Side-chain replacements in a nanobody against a DUF4440 protein

Target, a DUF4440 domain-containing protein: MRLLLLVTASLLASRALSQTPTAPPPPPAPVDIVKLEQNLWTTMAEGDFAAVHALFTPDFIQVDKHIQALDTLLITLKHCKLESYELRDLQVRILTPDSALTAYHVVNTFNCGTSDKPSLMNNDNNSVTVWVRQPKSGSWLAQAHTETPAKP

Starting nanobody, numbered sequentially along the chain: QVQLQESGGGSVQPGGSLTLSCAASGYTNSIFVMGWFRQAPGKENEGVAAIVTGDGSTTYADSVKGRFTISRDNAKDTVYLRMNSLKPEDTAIYYCASGRIFLLKPDYYDYWGQGTQVTVSS

Predicted starting complex, target first:
């Protein structure tokens, strides 16, 4: 006389479709620190000071005979046109994945007058620029720049 | 080297006028900014006015706006300070200075004259 206790726990093997994980994003392209430095000088030579301002961190300093904040530097530079520059012996040091340094010799001429009545300022400096990658945007900005006369 | 020489100082009554001159000589093609500074007894050196030598842009201390005018004769490497409506508070030694930074802060100026006395008293 029947006592059929079929424990049928075995007949609802549902195969959920496996979701394939999305591939990880590709690694970011290597940053070209030489190109960052060249673009800073090209942007300076174009005279778009809003574009120049955007290349620097808010806490940027320039160290030469003086220590200058970015706004002090730009107040002065807006009265001049960078007419020529030459970067020589450009060296790059990668400090961390998010920081690098350039070192180079630069010869440049600013015209702080007009084309009819030029007022030329010639510079011959050894320089360092410190470049840092911004954590939120991933953009590389200049945080420090030095200028030391190449000859006393 | 840049050398700066002030002239035109003296004594005047209140409401009077003076014009100071500053002649630059030596390696003057390194001059971007020329300025006037003053120091009264017991006070710090303060900026008065500055001019960008190339484009003629000017800046003034608030205490002298509308009374003082800075100008330049580009042909002579000479800068002038025309001082009108002079007050006893304008009494000081006035210094000409030159540098590369267009601000009225004495630390930004690299070359200095010896000074000229301005006295405003009755």
């Amino acid at each position: 006389m029947r006592l059929l206790l079929l424990v049928t726990a075995s007949l609802l093997a549902s195969r959920a479709l496996s979701q394939t994980p999305t591939a990880p994003p590709p690694p970011p392209a290597p940053v070209d620190i030489v190109k960052l430095e060249q673009n800073l000088w090209t942007t300076m030579a174009e005279g778009d000071f809003a574009a120049v301002h955007a290349l620097f961190t808010p806490d940027f300093i320039q160290v030469d005979k003086h220590i200058q904040a970015l706004d002090t530097l730009l107040i002065t530079l807006k009265h001049c046109k960078l007419e020529s520059y030459e970067l020589r012996d450009l060296q790059v040091r990668i400090l961390t994945p998010d920081s690098a340094l350039t070192a180079y010799h630069v010869v440049n001429t600013f015209n702080c007058g007009t084309s009819d009545k030029p007022s030329l300022m010639n510079n011959d400096n050894n320089s360092v620029t410190v470049w840092v990658r911004q954590p939120k945007s991933g953009s590389w900005l200049a945080q420090a720049h030095t200028e030391t006369p190449a000859k006393p | 080297q840049v050398q700066l020489q002030e002239s035109g100082g003296g004594s005047v009554q209140p409401g009077g006028s003076l014009t100071l001159s500053c002649a630059a000589s030596g390696y003057t093609n390194s001059i971007f900014v020329m300025g006037w500074f003053r120091q009264a007894p017991g006070k710090e050196n303060e900026g008065v006015a500055a001019i960008v030598t190339g484009d003629g842009s000017t800046t003034y201390a608030d205490s002298v706006k509308g009374r003082f005018t800075i100008s330049r004769d580009n042909a002579k490497d000479t800068v002038y300070l025309r001082m009108n409506s002079l007050k006893p508070e304008d009494t000081a030694i006035y210094y000409c200075a030159s540098g590369r930074i267009f601000l009225l802060k004495p630390d930004y100026y690299d070359y200095w004259g010896q000074g000229t006395q301005v006295t405003v008293s009755s």

All structures and binding effects described here come from computation, not from experiment.

Variant 1. F32G/G54Y altered the binder's CDR1 and CDR2. F32 had rested against target T76, H79, C80, C112 and M121, while G54 grazed C112, G113 and S119. Predicted affinity fell sharply from the starting baseline, and no reliable complex emerged. Losing a broad hydrophobic contact, crowding a tight spot with tyrosine, or both could have been responsible.

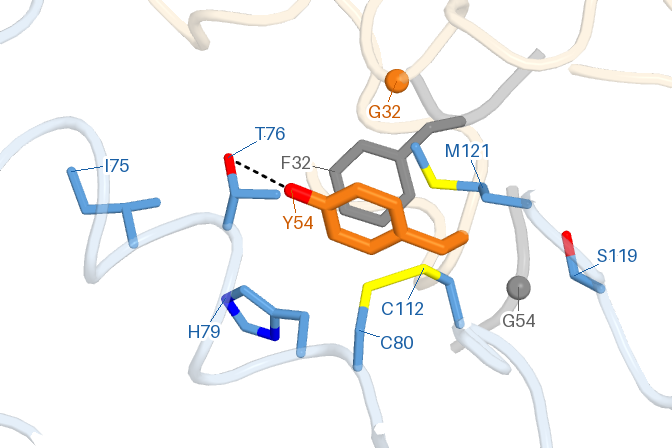
F32G/G54Y near target T76, H79, C112 and M121, with old side chains gray, new ones orange and target residues blue. The close-ups each come from a single predicted structure, whose polar contacts are dashed; only those that persist from model to model count as bonds in the text.

Variant 2. I101V/D107G changed CDR3, where I101 had lain against target H66 and Q68 and D107 had only brushed H66. The modelled interaction got much stronger, and this became the baseline. V101 made only light contacts, but the backbones of G107 and Y108 now hydrogen-bonded to H66. Binder D110 traded its salt bridge with target K65 for another bond to H66, and Y108 left T72. The smaller residues may have let the loop settle around H66, though neither was tested alone.

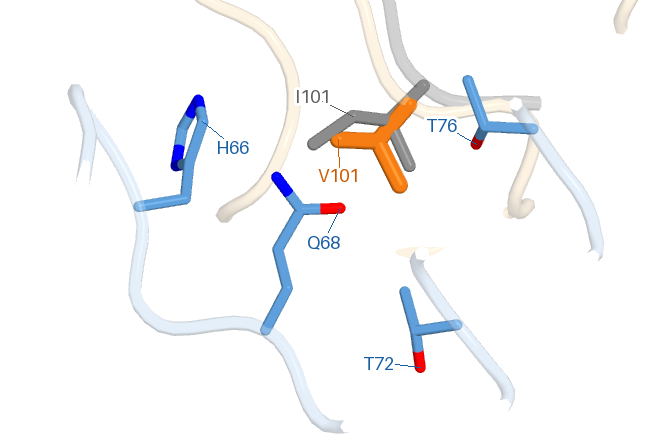
I101V beside target H66, Q68, T72 and T76.

Variant 3. F102Y/G107E replaced two CDR3 residues. F102 had leaned on target H79 and made a backbone hydrogen bond to T76, and G107 had bonded to H66. The variant underperformed badly in silico, with no dependable placement. The added hydroxyl may have fitted poorly against the target helix, or glutamate may have disturbed the loop near H66.

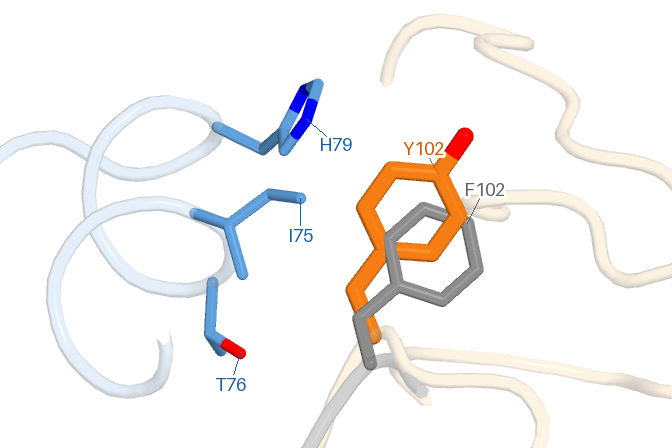
F102Y beside target I75, T76 and H79.

Variant 4. V52I/G54A/V101P/Y108R spanned CDR2 and CDR3. V52 had contacted target H79, and Y108 had both touched and hydrogen-bonded to H66. G54 lay lightly by C112 and its neighbours, and V101 by H66, Q68, T72 and T76. The set was predicted to weaken binding greatly, leaving the binder's position uncertain. Proline restricts a backbone and arginine brought positive charge near target K65, but the four effects could not be separated.

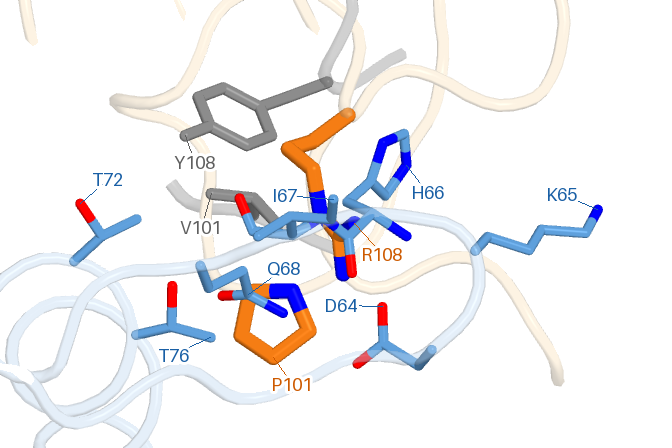
Y108R/V101P laid onto the earlier pose, near target K65, H66, Q68 and T72.

Variant 5. D110L/Y111L put two leucines at the end of CDR3. D110 had hydrogen-bonded to target H66, and Y111 had skimmed K65. Predicted affinity fell steeply, and the complex could not be modelled with confidence. Leucine offers neither a charge nor a hydrogen-bonding side chain, so it probably suited this polar patch poorly.

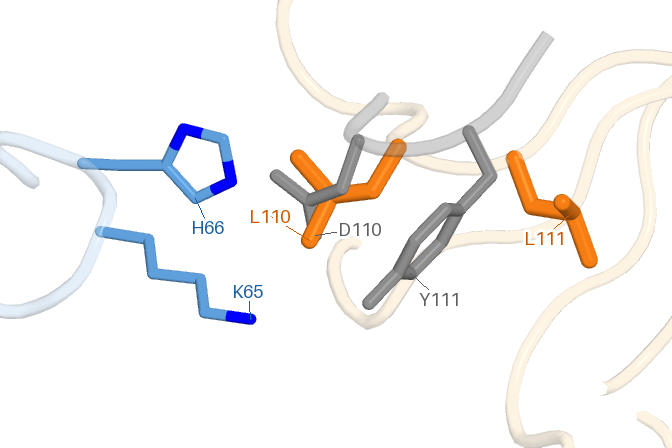
D110L/Y111L beside target K65 and H66.

Variant 6. N29V replaced a CDR1 asparagine that had only glancing contact with target L120, M121 and N122. The modelled interaction got much weaker. V29 merely brushed S119 and L120. Binder L103 gained contact with target I75, but G107, Y108 and D110 all lost their hydrogen bonds to H66. Losses so far from the replacement suggested that the whole binder had shifted in this background.

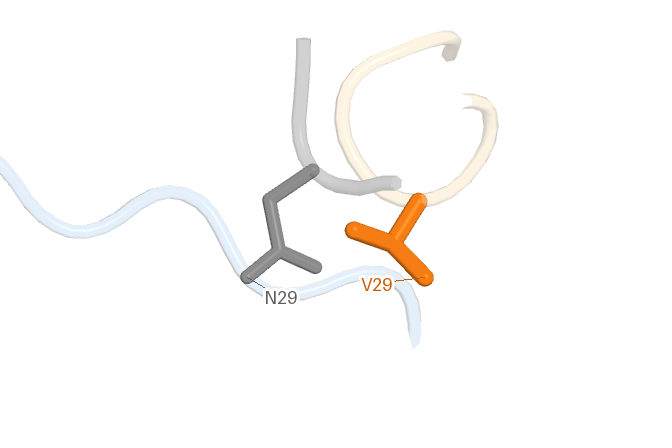
N29V, with the old binder laid onto the new pose and no target residue close enough to draw.

Variant 7. N29F/F32N/G54E/R100L reached all three CDRs. N29 and G54 had made faint contacts, whereas F32 had covered the patch from target T76 to M121. R100 had lain along M121 and hydrogen-bonded to N123. In silico the variant underperformed by a wide margin and gave no trustworthy complex. Making position 32 polar and removing the arginine's hydrogen bond were both plausible costs.

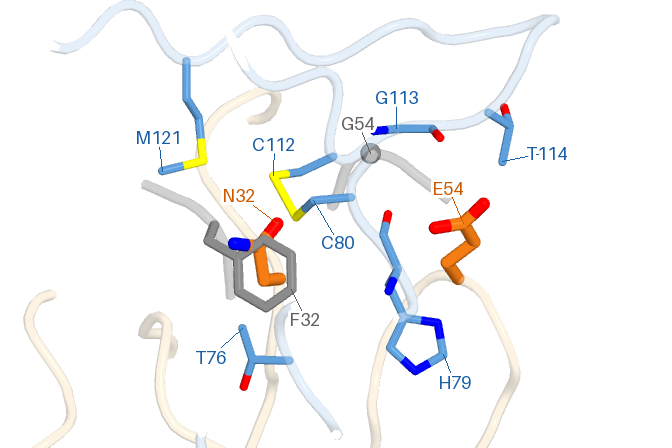
F32N/G54E near target T76, H79, C112, G113 and M121.

Variant 8. F102H exchanged the CDR3 ring that sat against target H79, at the position whose backbone bonded to T76. This was predicted to weaken binding severely, and no convincing pose remained. In this baseline, the smaller, more polar ring may have been unable to replace the phenylalanine's contact with H79.

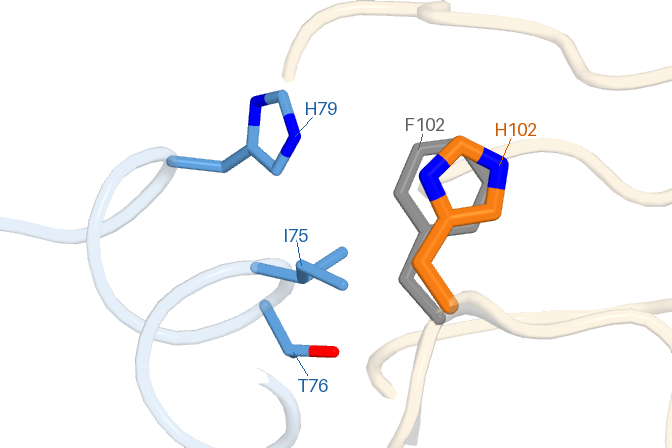
F102H beside target I75, T76 and H79.

Variant 9. V101I/F102R/L103R/D110Y rewrote much of CDR3. V101 had made light contacts around target Q68, F102 had engaged T76 and H79, L103 had touched T72, and D110 had bonded to H66. Predicted affinity dropped far below the baseline, with the docking unresolved. Two arginines may have been hard to accommodate against the uncharged helix face, and the acid near K65 was also gone.

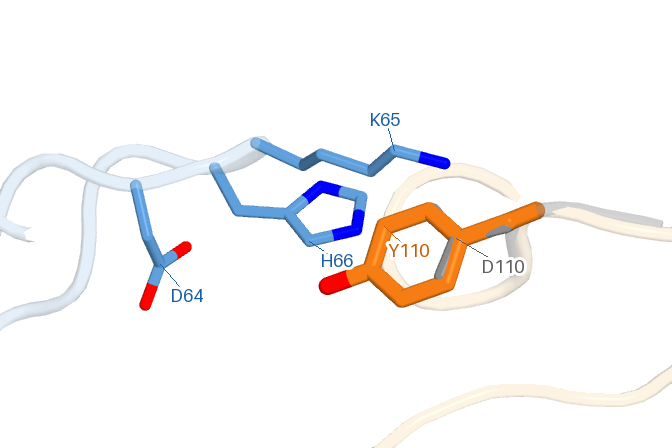
D110Y laid onto the earlier pose, near target D64, K65 and H66.

Variant 10. S57Y/R100G/Y108R/D110I replaced four hydrogen-bonding residues. In CDR2, S57 had bonded to target H79. In CDR3, R100 had bonded to N123, and Y108 and D110 to H66. The modelled interaction got far weaker, and the binder found no reliable position. Disturbing three polar sites at once probably contributed, but no single replacement could be blamed.

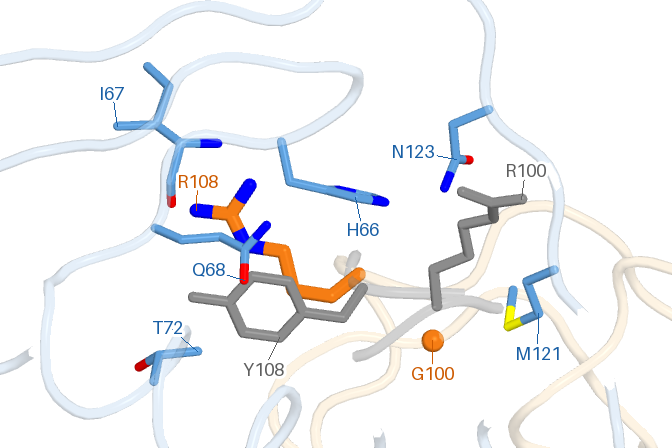
Y108R/R100G laid onto the earlier pose, near target H66, Q68, M121 and N123.

Variant 11. F102N put a small amide in place of the binder's ring against target H79, beside the backbone bond to T76. The variant underperformed heavily in silico and yielded no credible complex. Asparagine probably covered too little of the helix surface.

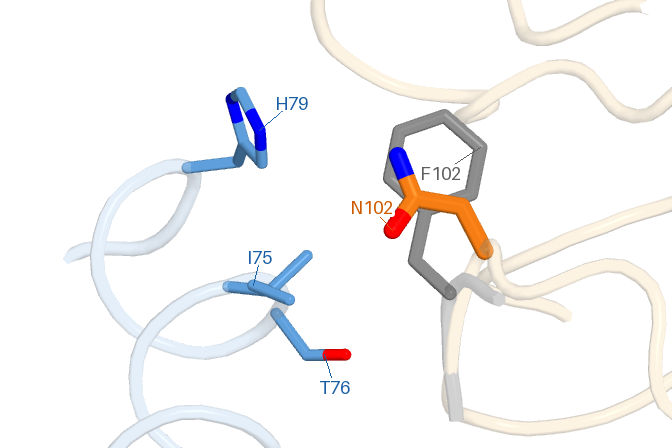
F102N beside target I75, T76 and H79.

Variant 12. F32I swapped a ring for a branched aliphatic side chain in CDR1, where F32 had touched target T76, H79, C80, C112 and M121. Predicted affinity rose, and the variant became the baseline. I32 kept C112 and M121 and gave up the others for S119 and L120. Binder N29 formed a backbone-to-backbone hydrogen bond with L120, the I31 backbone bonded to S119, and framework D77 made a salt bridge with K117. The smaller hydrophobe apparently let CDR1 close in on the target strand. That seemed to outweigh losing the L103 contact with T72 and the G107 and Y108 backbone bonds to H66.

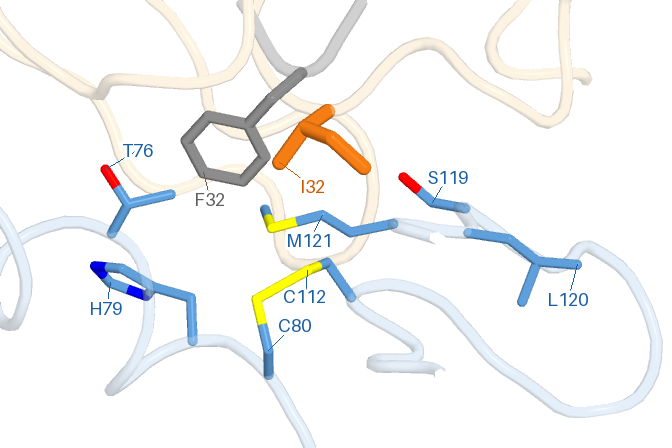
F32I among target T76, H79, C112, S119, L120 and M121.

Variant 13. N29V/T53I/S57A/F102H touched every CDR. N29 had paired its backbone with target L120, T53 had grazed S119, S57 had hydrogen-bonded to H79, and F102 had lain against T76 and H79. The combination was predicted to strengthen binding and was carried forward. V29 kept the backbone pairing and added contact with P118 and L120. I53 made no lasting target contact, and A57 rested on H79. H102 sat against I75 and T76, adding a second hydrogen bond to T76, and binder G107 regained its bond to H66.

N29V and F102H had each lowered predicted affinity when made alone. The CDR1 arrangement that followed F32I may have given them better surroundings, although the accompanying replacements could also have mattered.

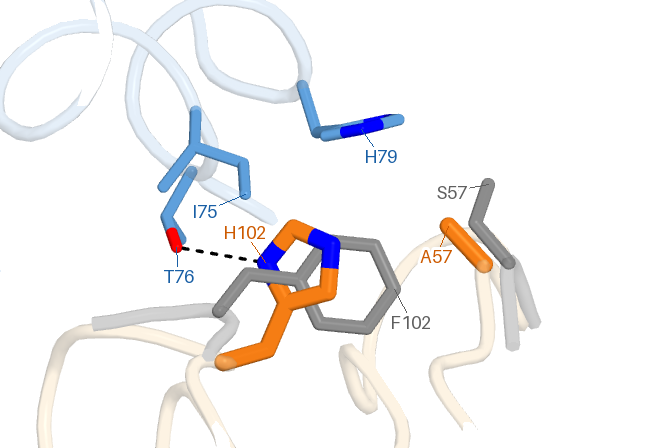
F102H/S57A beside target I75, T76 and H79.

Variant 14. V29I/S30I/D55P/Y108L changed positions along the interface. V29 had engaged target P118 and L120, S30 had brushed L120, D55 had touched and hydrogen-bonded to H79, and Y108 had lain against H66. Predicted affinity fell a long way, and no pose could be trusted. Proline removed the side chain that could bond to H79, one possible cause among several.

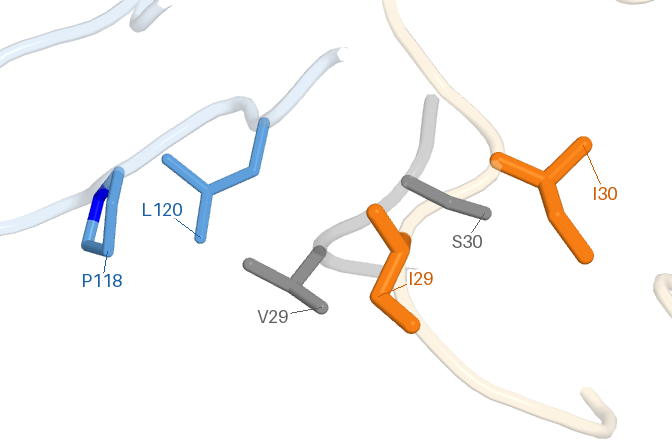
V29I/S30I laid onto the earlier pose, beside target P118 and L120.

Variant 15. G54S added a small side chain in CDR2, where glycine had only just reached target C112 and G113. The modelled interaction got much weaker. S54 did hydrogen-bond to the C112 backbone, but binder A57 lost contact with H79. The loop may have needed glycine's compactness or backbone freedom, consistent with the poor showing of every variant that replaced it.

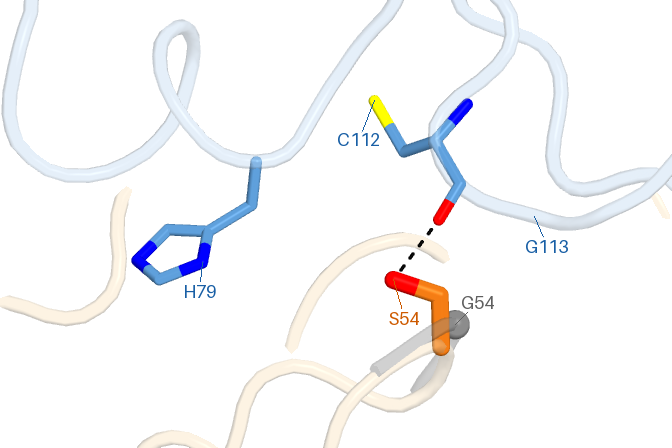
G54S near target H79, C112 and G113.

Variant 16. D55H/G107A replaced the CDR2 aspartate that touched and bonded to target H79, and the CDR3 glycine whose backbone bonded to H66. Predicted affinity was essentially unchanged, so the baseline stayed. H55 preserved both interactions with H79, while A107 only skimmed H66. Position 55 therefore seemed to accept another hydrogen-bonding side chain, though opposing effects could have cancelled.

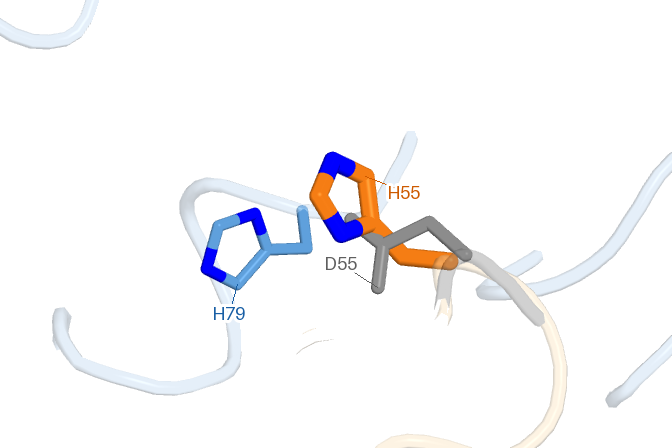
D55H beside target H79.

The best design was variant 13, carrying N29V/F32I/T53I/S57A/I101V/F102H/D107G. Its interface was modelled with confidence, and it far outperformed the starting nanobody in silico.

Final sequence: QVQLQESGGGSVQPGGSLTLSCAASGYTVSIIVMGWFRQAPGKENEGVAAIVIGDGATTYADSVKGRFTISRDNAKDTVYLRMNSLKPEDTAIYYCASGRVHLLKPGYYDYWGQGTQVTVSS

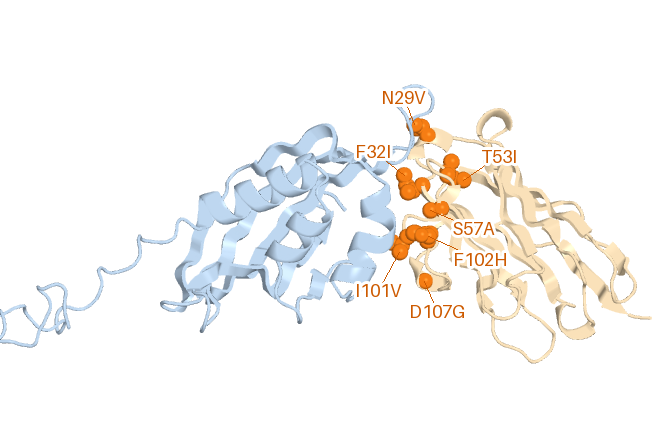
The final complex, with the target pale blue, the binder pale orange and side chains that differ from the start shown as orange spheres.

Along target K117 to N123, the predictions favored close backbone contact from CDR1. Isoleucine at binder position 32 fitted against C112 and M121, and valine suited position 29 once that loop was paired with L120. Binder D77 supplied a negative charge for K117, and R100 reached M121, N122 and N123.

On the target helix, the predictions favored binder V52, A57 and a hydrogen-bonding residue at 55 around H79, with glycine kept at 54. L103 met I75, and position 102 did best with a ring: phenylalanine in the earlier background, histidine bonded to T76 in the final one. At target K65 and H66, the favored arrangement was a small residue at binder 107, tyrosine at 108 and aspartate at 110.

The modelled results argued against any side chain at 54 and against asparagine at 102. Less directly, because these came in combinations, they also discouraged glycine or a polar residue at 32, prolines in the contacting loops, and loss of the charges at 100 and 110.